The target is a glycosyltransferase family 4 protein from Pseudomonas aeruginosa.

Target sequence: MSSSDLVRHVQVLKEQGVFVVIYAGAHGEPNALEGLVRSAGLLRERGASIRIILVGKGECKEQLKAIAAQDASGLVEFFDQQPKETIMAVLKLASAGYISLKSEPIFRFGVSPNKLWDYMLVGLPVIFACKAGNDPVSDYDCGVSADPDAPEDITAAIFRLLLLSEDERRTMGQRGRDAVLEHYTYESLALQVLNALADGRAA

Starting nanobody, numbered sequentially along its chain: EVQLVESGGGLVQAGESLRLSCAASGSIFSRYPVGWYRQPPGKQREGVAAIARDGATVYAESVKGRFAISKANAKNTVYLQMNSLRPEDTAVYYCKVATNTAVYWGQGTQVTVSS

Predicted starting complex, target first:
């Protein structure tokens, strides 16, 4: 499916009232996507109107497709890697963004800040399925947290987001966006002060 | 096609209880999650409680322990038992169902809690 086809597809889902969870990134063992895929079937058993969209590639992609076909038929859709601008357009249309890291000790050293920051910057509520040493989603109240290895826990977390009104989800996502923008503003101001002190000595 | 009608609202004193009902024109509560939402005066609409097809429930923190959602599938009705009411619970209360094709809202019932 082309880049323009993906954006149009997500637009149609949104118009139908379908809750769209997006993950854009690698489909490898550390990314722990099995829990999300299995949660789709559990959400259907609860009657939820949901679609999970996985964008990217990786060694686990065929295994994930097999799990989806067995446990979540029709609820999980796979797309090839997409340009950044297409991903950002899809994120602006989605209902929530998913990020996860496998719970095993070797994988507990944190999450990639780029993906998390992309979700927060567009004001997208985050499903934070990580047992990392920090949980910025809880810290900024910009999403929900879950155990990546427990499909039932992921299901409950998503159901909490489904309870929220559209306005509440927008406000939640805005808290994440504000946090990212404040971080950039603080770093910029700190650099300006340091540069001013250096110039004063040279003058 | 689907009609949702809320009832049970009214004026009560702080600390009292009310039970809201949402009746559906069809057997949709056995198939889809249903939620209660409220809009306080001058504020955005907010989620209160929801019950899934299998009976699993979720609550907003502000009402947890005071409110209980339940349903009677045979009567096509969902209930919200509201105990220990506070003035900040004053709002228009709505029920909502999201199907695979559409979202349906009731017209709302007013709850006013005086101190």
């Amino acid at each position: 499916m082309s880049s323009s086809d993906l954006v149009r597809h997500v637009q149609v889902l949104k118009e139908q009232g379908v809750f769209v969870v997006i993950y854009a990134g690698a489909h490898g063992e550390p990314n722990a996507l099995e829990g999300l895929v299995r949660s789709a079937g559990l959400l259907r058993e609860r009657g939820a109107s949901i679609r999970i969209i996985l964008v990217g590639k990786g060694e686990c992609k065929e295994q994930l497709k097999a799990i989806a076909a067995q446990d979540a038929s029709g609820l999980v859709e796979f797309f090839d890697q997409q340009p950044k601008e297409t991903i950002m357009a899809v994120l602006k249309l989605a209902s929530a963004g998913y990020i996860s890291l496998k719970s095993e000790p070797i994988f507990r050293f944190g999450v990639s800040p780029n993906k998390l920051w992309d979700y927060m910057l567009v004001g997208l509520p985050v499903i934070f399925a990580c047992k990392a040493g920090n949980d910025p989603v809880s810290d900024y109240d910009c999403g929900v947290s879950a155990d990546p290895d427990a499909p039932e826990d992921i299901t409950a977390a998503i159901f909490r987001l489904l309870l929220l009104s559209e306005d509440e989800r927008r406000t939640m996502g805005q808290r994440g966006r504000d946090a990212v923008l404040e971080h950039y503003t603080y770093e910029s101001l700190a650099l300006q002060v340091l540069n001013a002190l250096a110039d004063g000595r040279a003058a | 096609e689907v009609q949702l009608v809320e009832s049970g609202g009214g004026l009560v004193q702080a600390g009292e209880s009310l039970r809201l009902s949402c009746a559906a024109s069809g057997s949709i509560f056995s198939r889809y999650p249903v939620g209660w939402y409220r809009q306080p005066p001058g504020k955005q609409r907010e989620g209160v409680a929801a019950i899934a097809r299998d009976g699993a429930t979720v609550y907003a923190e502000s009402v947890k322990g005071r409110f209980a959602i339940s349903k009677a599938n045979a009567k096509n009705t969902v209930y919200l038992q509201m105990n220990s009411l506070r003035p900040e619970d004053t709002a228009v209360y709505y029920c909502k169902v999201a199907t695979n094709t559409a979202v349906y809202w009731g017209q709302g019932t007013q709850v006013t809690v005086s101190s």

All structures and outcomes here are computed predictions, and real binding may differ.

## Trial 1: Y59N

Problem: What does Y59N, in the binder's CDR2, do to the starting design?

Solution: It is computed to be unfavorable. Y59 only grazes target L163, and N59 makes no lasting contact. Binder Y37 also loses its hydrogen bond to the backbone of target L162, so the ring at 59 may support the interface indirectly.

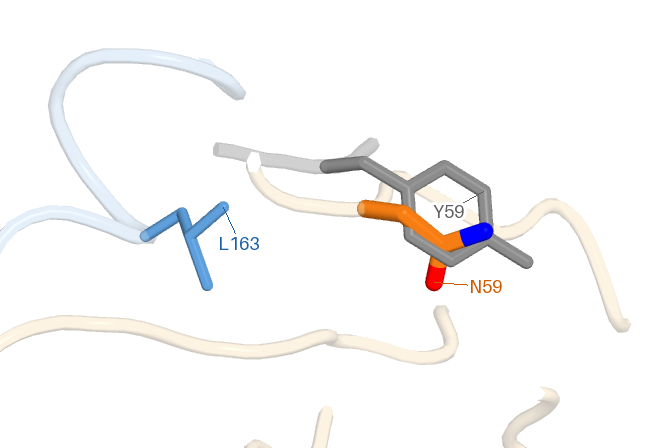
Y59N beside target L163, with the old side chain gray, the new one orange and the target blue. Here and below, any dashes link polar atoms that lie close in one sampled model; the discussion ignores those that don't recur across predictions.

## Trial 2: R53H

Problem: How does the starting design respond to R53H in CDR2?

Solution: The mutation is computed to be strongly unfavorable. R53 hydrogen-bonds to the backbones of target R44 and E45, rests against E45 and R46, and pairs its own backbone with that of R46. The variant has no reliable placement, perhaps because histidine lacks arginine's reach.

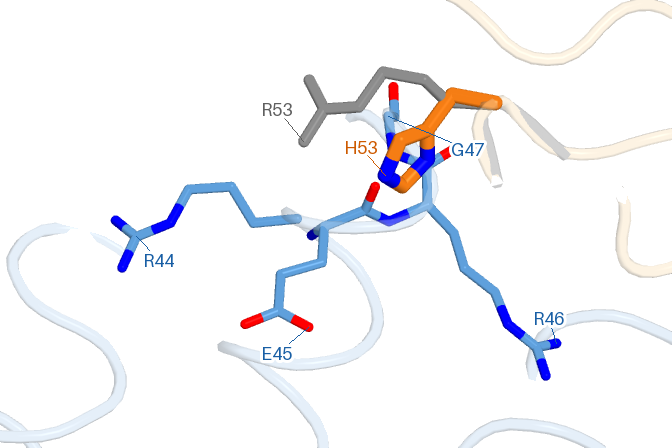
R53H overlaid on the earlier pose, near target R44, E45, R46 and G47.

## Trial 3: Y32G and N100K

Problem: What if the starting design takes Y32G in CDR1 and N100K in CDR3?

Solution: Together they are computed to be very unfavorable. Y32 only brushes target G47, as N100 does target Q16 and S49, yet the binding mode becomes uncertain. These light contacts do not explain the result, and neither mutation can be singled out.

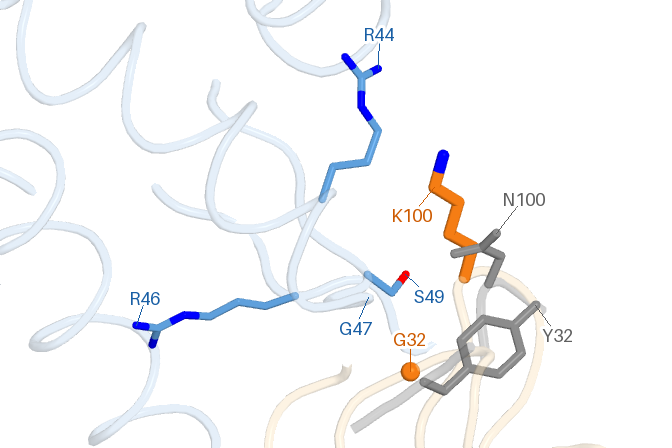
Y32G and N100K on the earlier pose, with target R44, R46, G47 and S49.

## Trial 4: R53H and V58F

Problem: How does the CDR2 pair R53H and V58F compare with the start?

Solution: This pair is computed to be highly unfavorable, leaving no dependable pose. V58 nestles against target F159, R160 and L163, where phenylalanine might be too bulky. However, R53H alone already disrupts the prediction, so the effect of V58F is unknown.

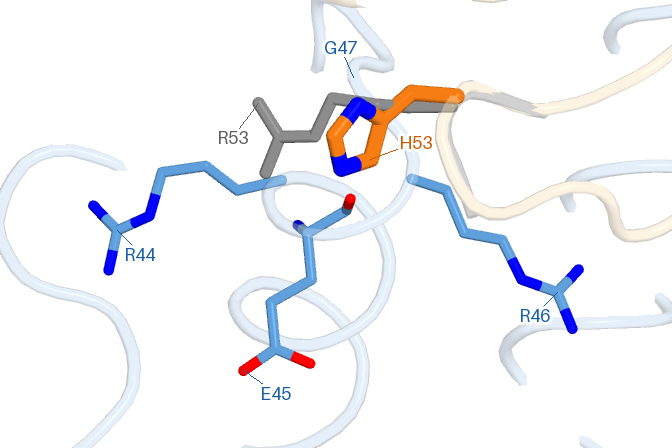
R53H superimposed on the earlier pose, beside target R44 through G47.

## Trial 5: R53L and Y59R

Problem: What follows from putting R53L and Y59R into the starting CDR2?

Solution: The result is computed to be strongly unfavorable, and the binder cannot be placed reliably. Leucine's side chain cannot donate arginine's hydrogen bonds, while Y59R puts a charge near hydrophobic target L163. Either could contribute.

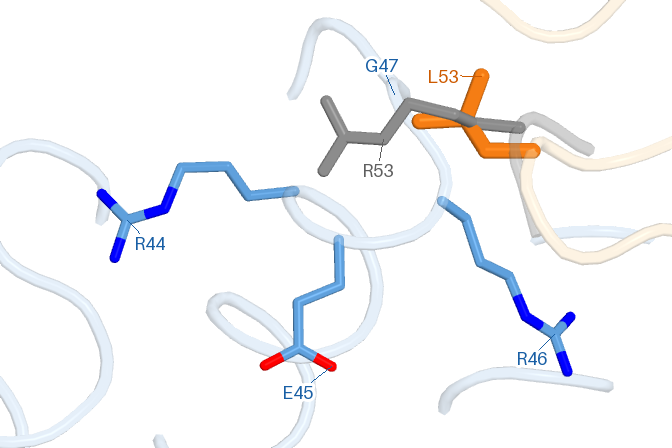
R53L laid onto the earlier pose, with target R44 through G47.

## Trial 6: I51N

Problem: How does the starting design fare with I51N in CDR2?

Solution: I51N is computed to be very unfavorable. Although I51 scarcely meets target F159, the variant has no trustworthy pose. This position usually faces a nanobody's core, so polar asparagine may unsettle the support beneath CDR2.

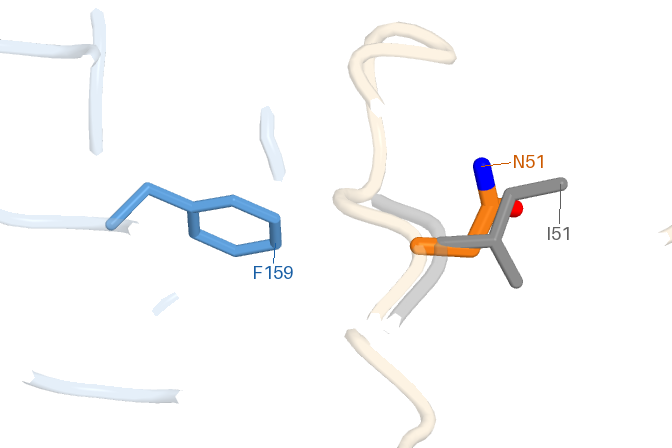
I51N overlaid on the earlier pose, near target F159.

## Trial 7: R53D

Problem: What does the CDR2 charge reversal R53D do to the starting design?

Solution: Reversing the charge is computed to be highly unfavorable, with no convincing placement. Short, negative aspartate is probably a poor partner for the target backbone oxygens that arginine can reach. The start remains the best design so far.

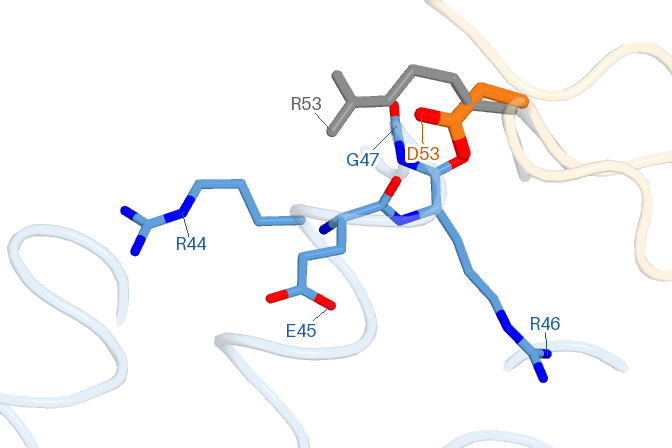
R53D on the earlier pose, beside target R44 through G47.

## Trial 8: P33S and T101K

Problem: What happens when P33S in CDR1 accompanies T101K in CDR3?

Solution: The combination is computed to be favorable, and both mutations are kept. P33 lies against target G47, A48 and F159. S33 retains the F159 contact and forms a backbone-to-backbone hydrogen bond with target G47, plausibly using the amide hydrogen that proline lacks.

K101, like T101, only skims target Q16, and binder Q44 loses its hydrogen bond to target T171. The contacts suggest a role for P33S, but neither mutation is tested alone.

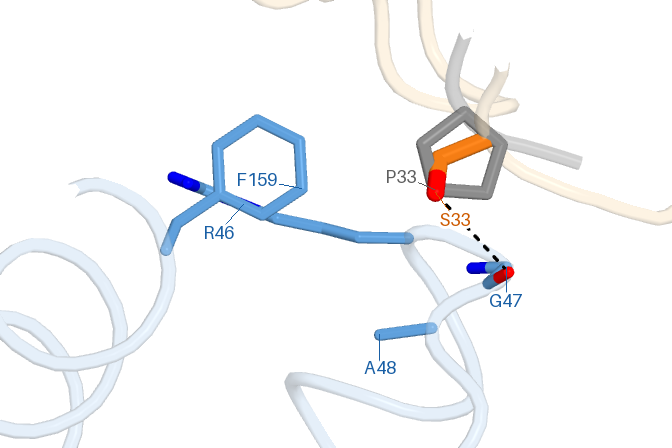
P33S with target R46, G47, A48 and F159.

## Trial 9: R53H

Problem: With S33 and K101 in the binder, what does R53H do?

Solution: Again it is computed to be strongly unfavorable, and the pose becomes unreliable. Here R53 lies along target E45 and R46, hydrogen-bonding to both backbones. The new background apparently cannot compensate for replacing it.

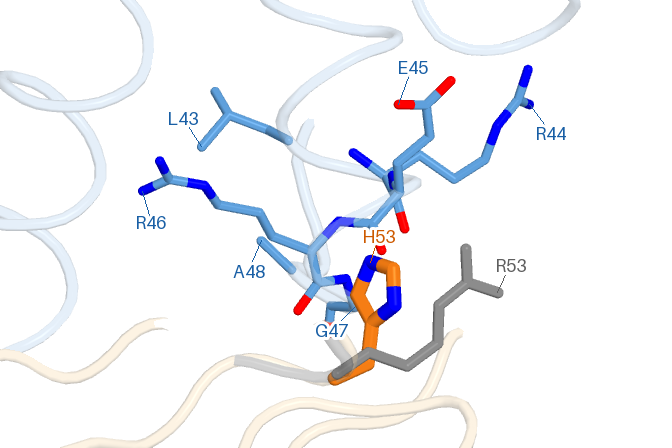
R53H overlaid on the earlier pose, with target L43 through A48.

## Trial 10: S33T

Problem: How does S33T in CDR1 affect the best design so far?

Solution: Threonine is computed to be favorable and is carried forward. It preserves serine's backbone bond with target G47 and contact with F159, adding a hydrogen bond to the backbone of target R46. Its extra methyl group may help orient the hydroxyl.

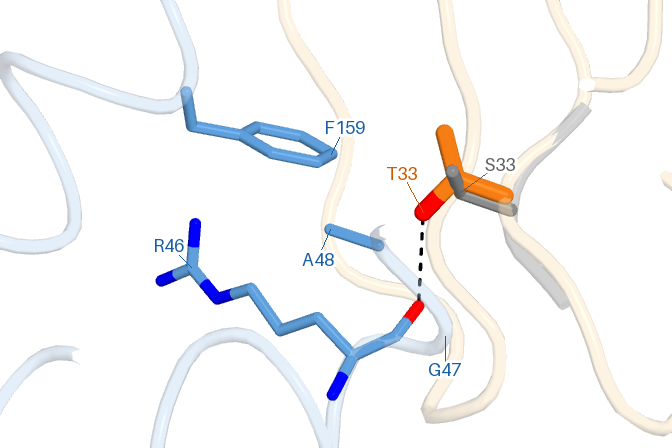
S33T beside target R46, G47, A48 and F159.

## Trial 11: N100G

Problem: What comes of removing a CDR3 side chain with N100G?

Solution: Computed to be favorable, this mutation joins the best design so far. N100 hydrogen-bonds to S49, on a target strand, and G100 does so through its backbone. Binder A98 gains a backbone bond to S49 while binder T99 loses one. Glycine's flexibility may let the loop settle more comfortably.

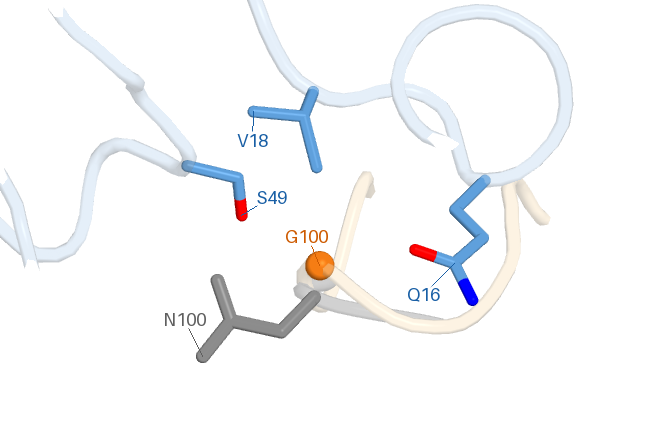
N100G with target Q16, V18 and S49.

## Trial 12: T99R and G100N

Problem: How do T99R and G100N act together in CDR3?

Solution: They are computed to be very unfavorable and are dropped. Beforehand, T99 lightly touches target S49 and G100 bonds to it; afterward, no placement is reliable. G100N merely restores a previously tolerated residue, which implicates T99R, perhaps through its bulk or charge.

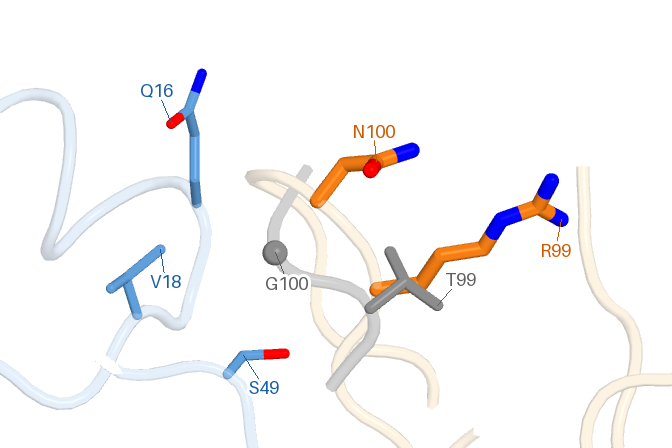
T99R and G100N on the earlier pose, near target Q16, V18 and S49.

## Trial 13: R53Y

Problem: What is the effect of R53Y in CDR2?

Solution: Tyrosine is computed to be highly unfavorable, so arginine stays. R53 now rests against target R46 and G47 and shares a backbone hydrogen bond with R46. The variant's pose is uncertain, suggesting that a rigid ring cannot follow this surface as flexible arginine does.

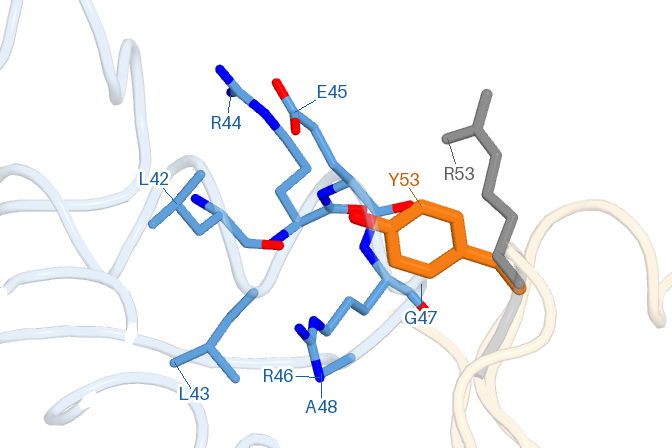
R53Y laid onto the earlier pose, with target L42 through A48.

## Trial 14: G55D

Problem: How does the best design so far respond to G55D in CDR2?

Solution: The mutation is computed to be roughly neutral and is not adopted. Neither residue makes a persistent target contact, which probably explains the tolerance.

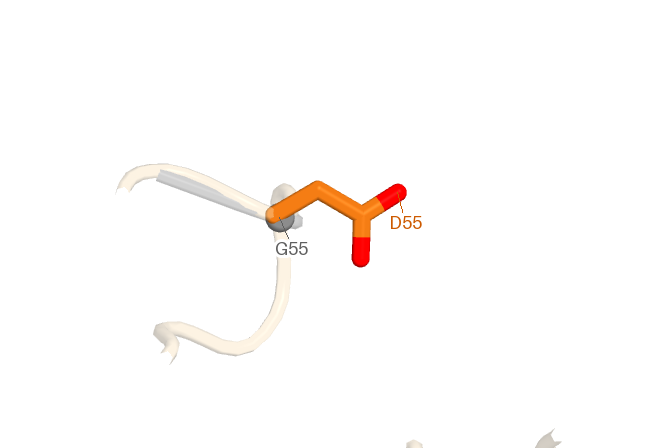
G55D, with no target residue close enough to draw.

## Trial 15: G100E

Problem: What does G100E do in CDR3?

Solution: Glutamate is computed to be unfavorable, and glycine stays. The backbone bond to target S49 survives, and binder T99 even regains its own, so the contacts do not explain the result. Glycine outperforms both asparagine and glutamate, possibly because the loop benefits from backbone freedom.

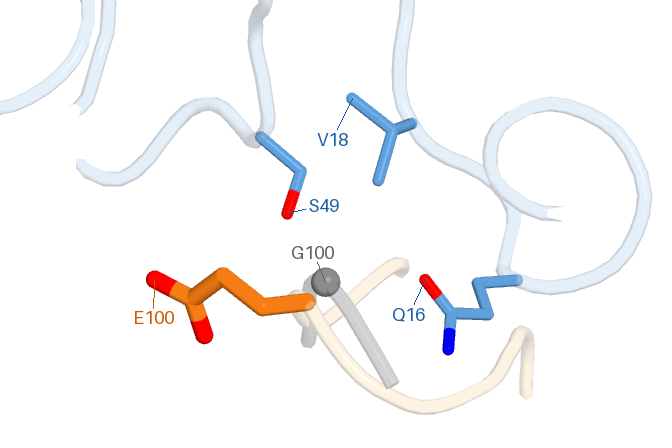
G100E beside target Q16, V18 and S49.

## Trial 16: T33E

Problem: How does T33E in CDR1 fare?

Solution: It is computed to be strongly unfavorable and is discarded. T33 bonds to the backbones of target R46 and G47 and leans on F159, whereas the variant has no dependable pose. Glutamate is probably too long and too charged for this partly hydrophobic spot.

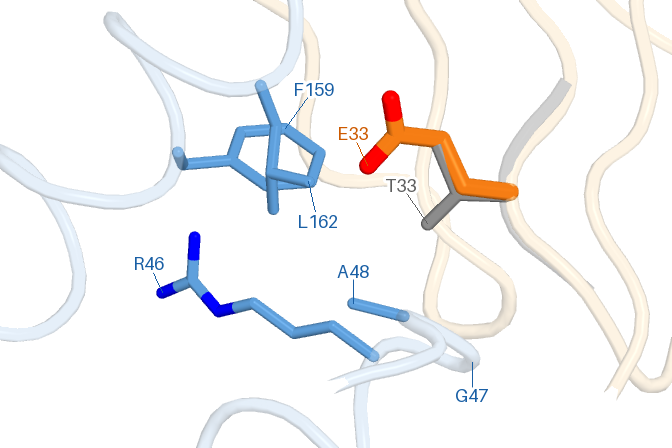
T33E overlaid on the earlier pose, with target R46, G47, A48, F159 and L162.

## What the target wants

The best design overall comes from trial 11 and carries P33T, N100G and T101K. It is computed to be far more favorable than the start, with a confidently predicted interface.

Final sequence: EVQLVESGGGLVQAGESLRLSCAASGSIFSRYTVGWYRQPPGKQREGVAAIARDGATVYAESVKGRFAISKANAKNTVYLQMNSLRPEDTAVYYCKVATGKAVYWGQGTQVTVSS

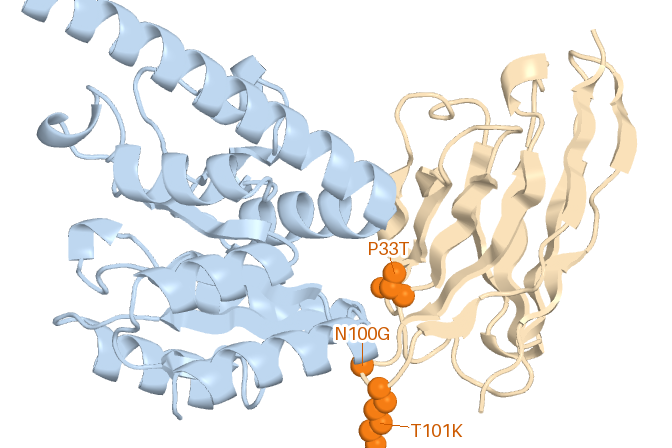
The final complex, with the target pale blue, the binder pale orange and side chains that differ from the start as orange spheres.

The predictions favor a binder that hydrogen-bonds to the target backbone at R46 and G47 while covering the hydrophobic helix residues F159 and L163. At binder position 33 they prefer small, hydroxyl-bearing threonine. At 53 they prefer long, flexible arginine over histidine, leucine, aspartate or tyrosine. Binder A52 and V58 supply compact nonpolar contacts with target F159.

In CDR3, glycine is preferred at 100, and the modelled hydrogen bonds use the binder's backbone: A98 and G100 with target S49, and A102 with target Q16.

The framework also contributes, although its preferences are untested. Binder Y37 bonds to the backbones of target L162 and L163, and binder Q44 through G47 meet target S165, D167 and E168, with binder E46 close to the like charge of E168.

Beyond replacing R53, the predictions argue against glutamate at binder positions 33 and 100, asparagine in place of I51 or Y59, and probably arginine at 99.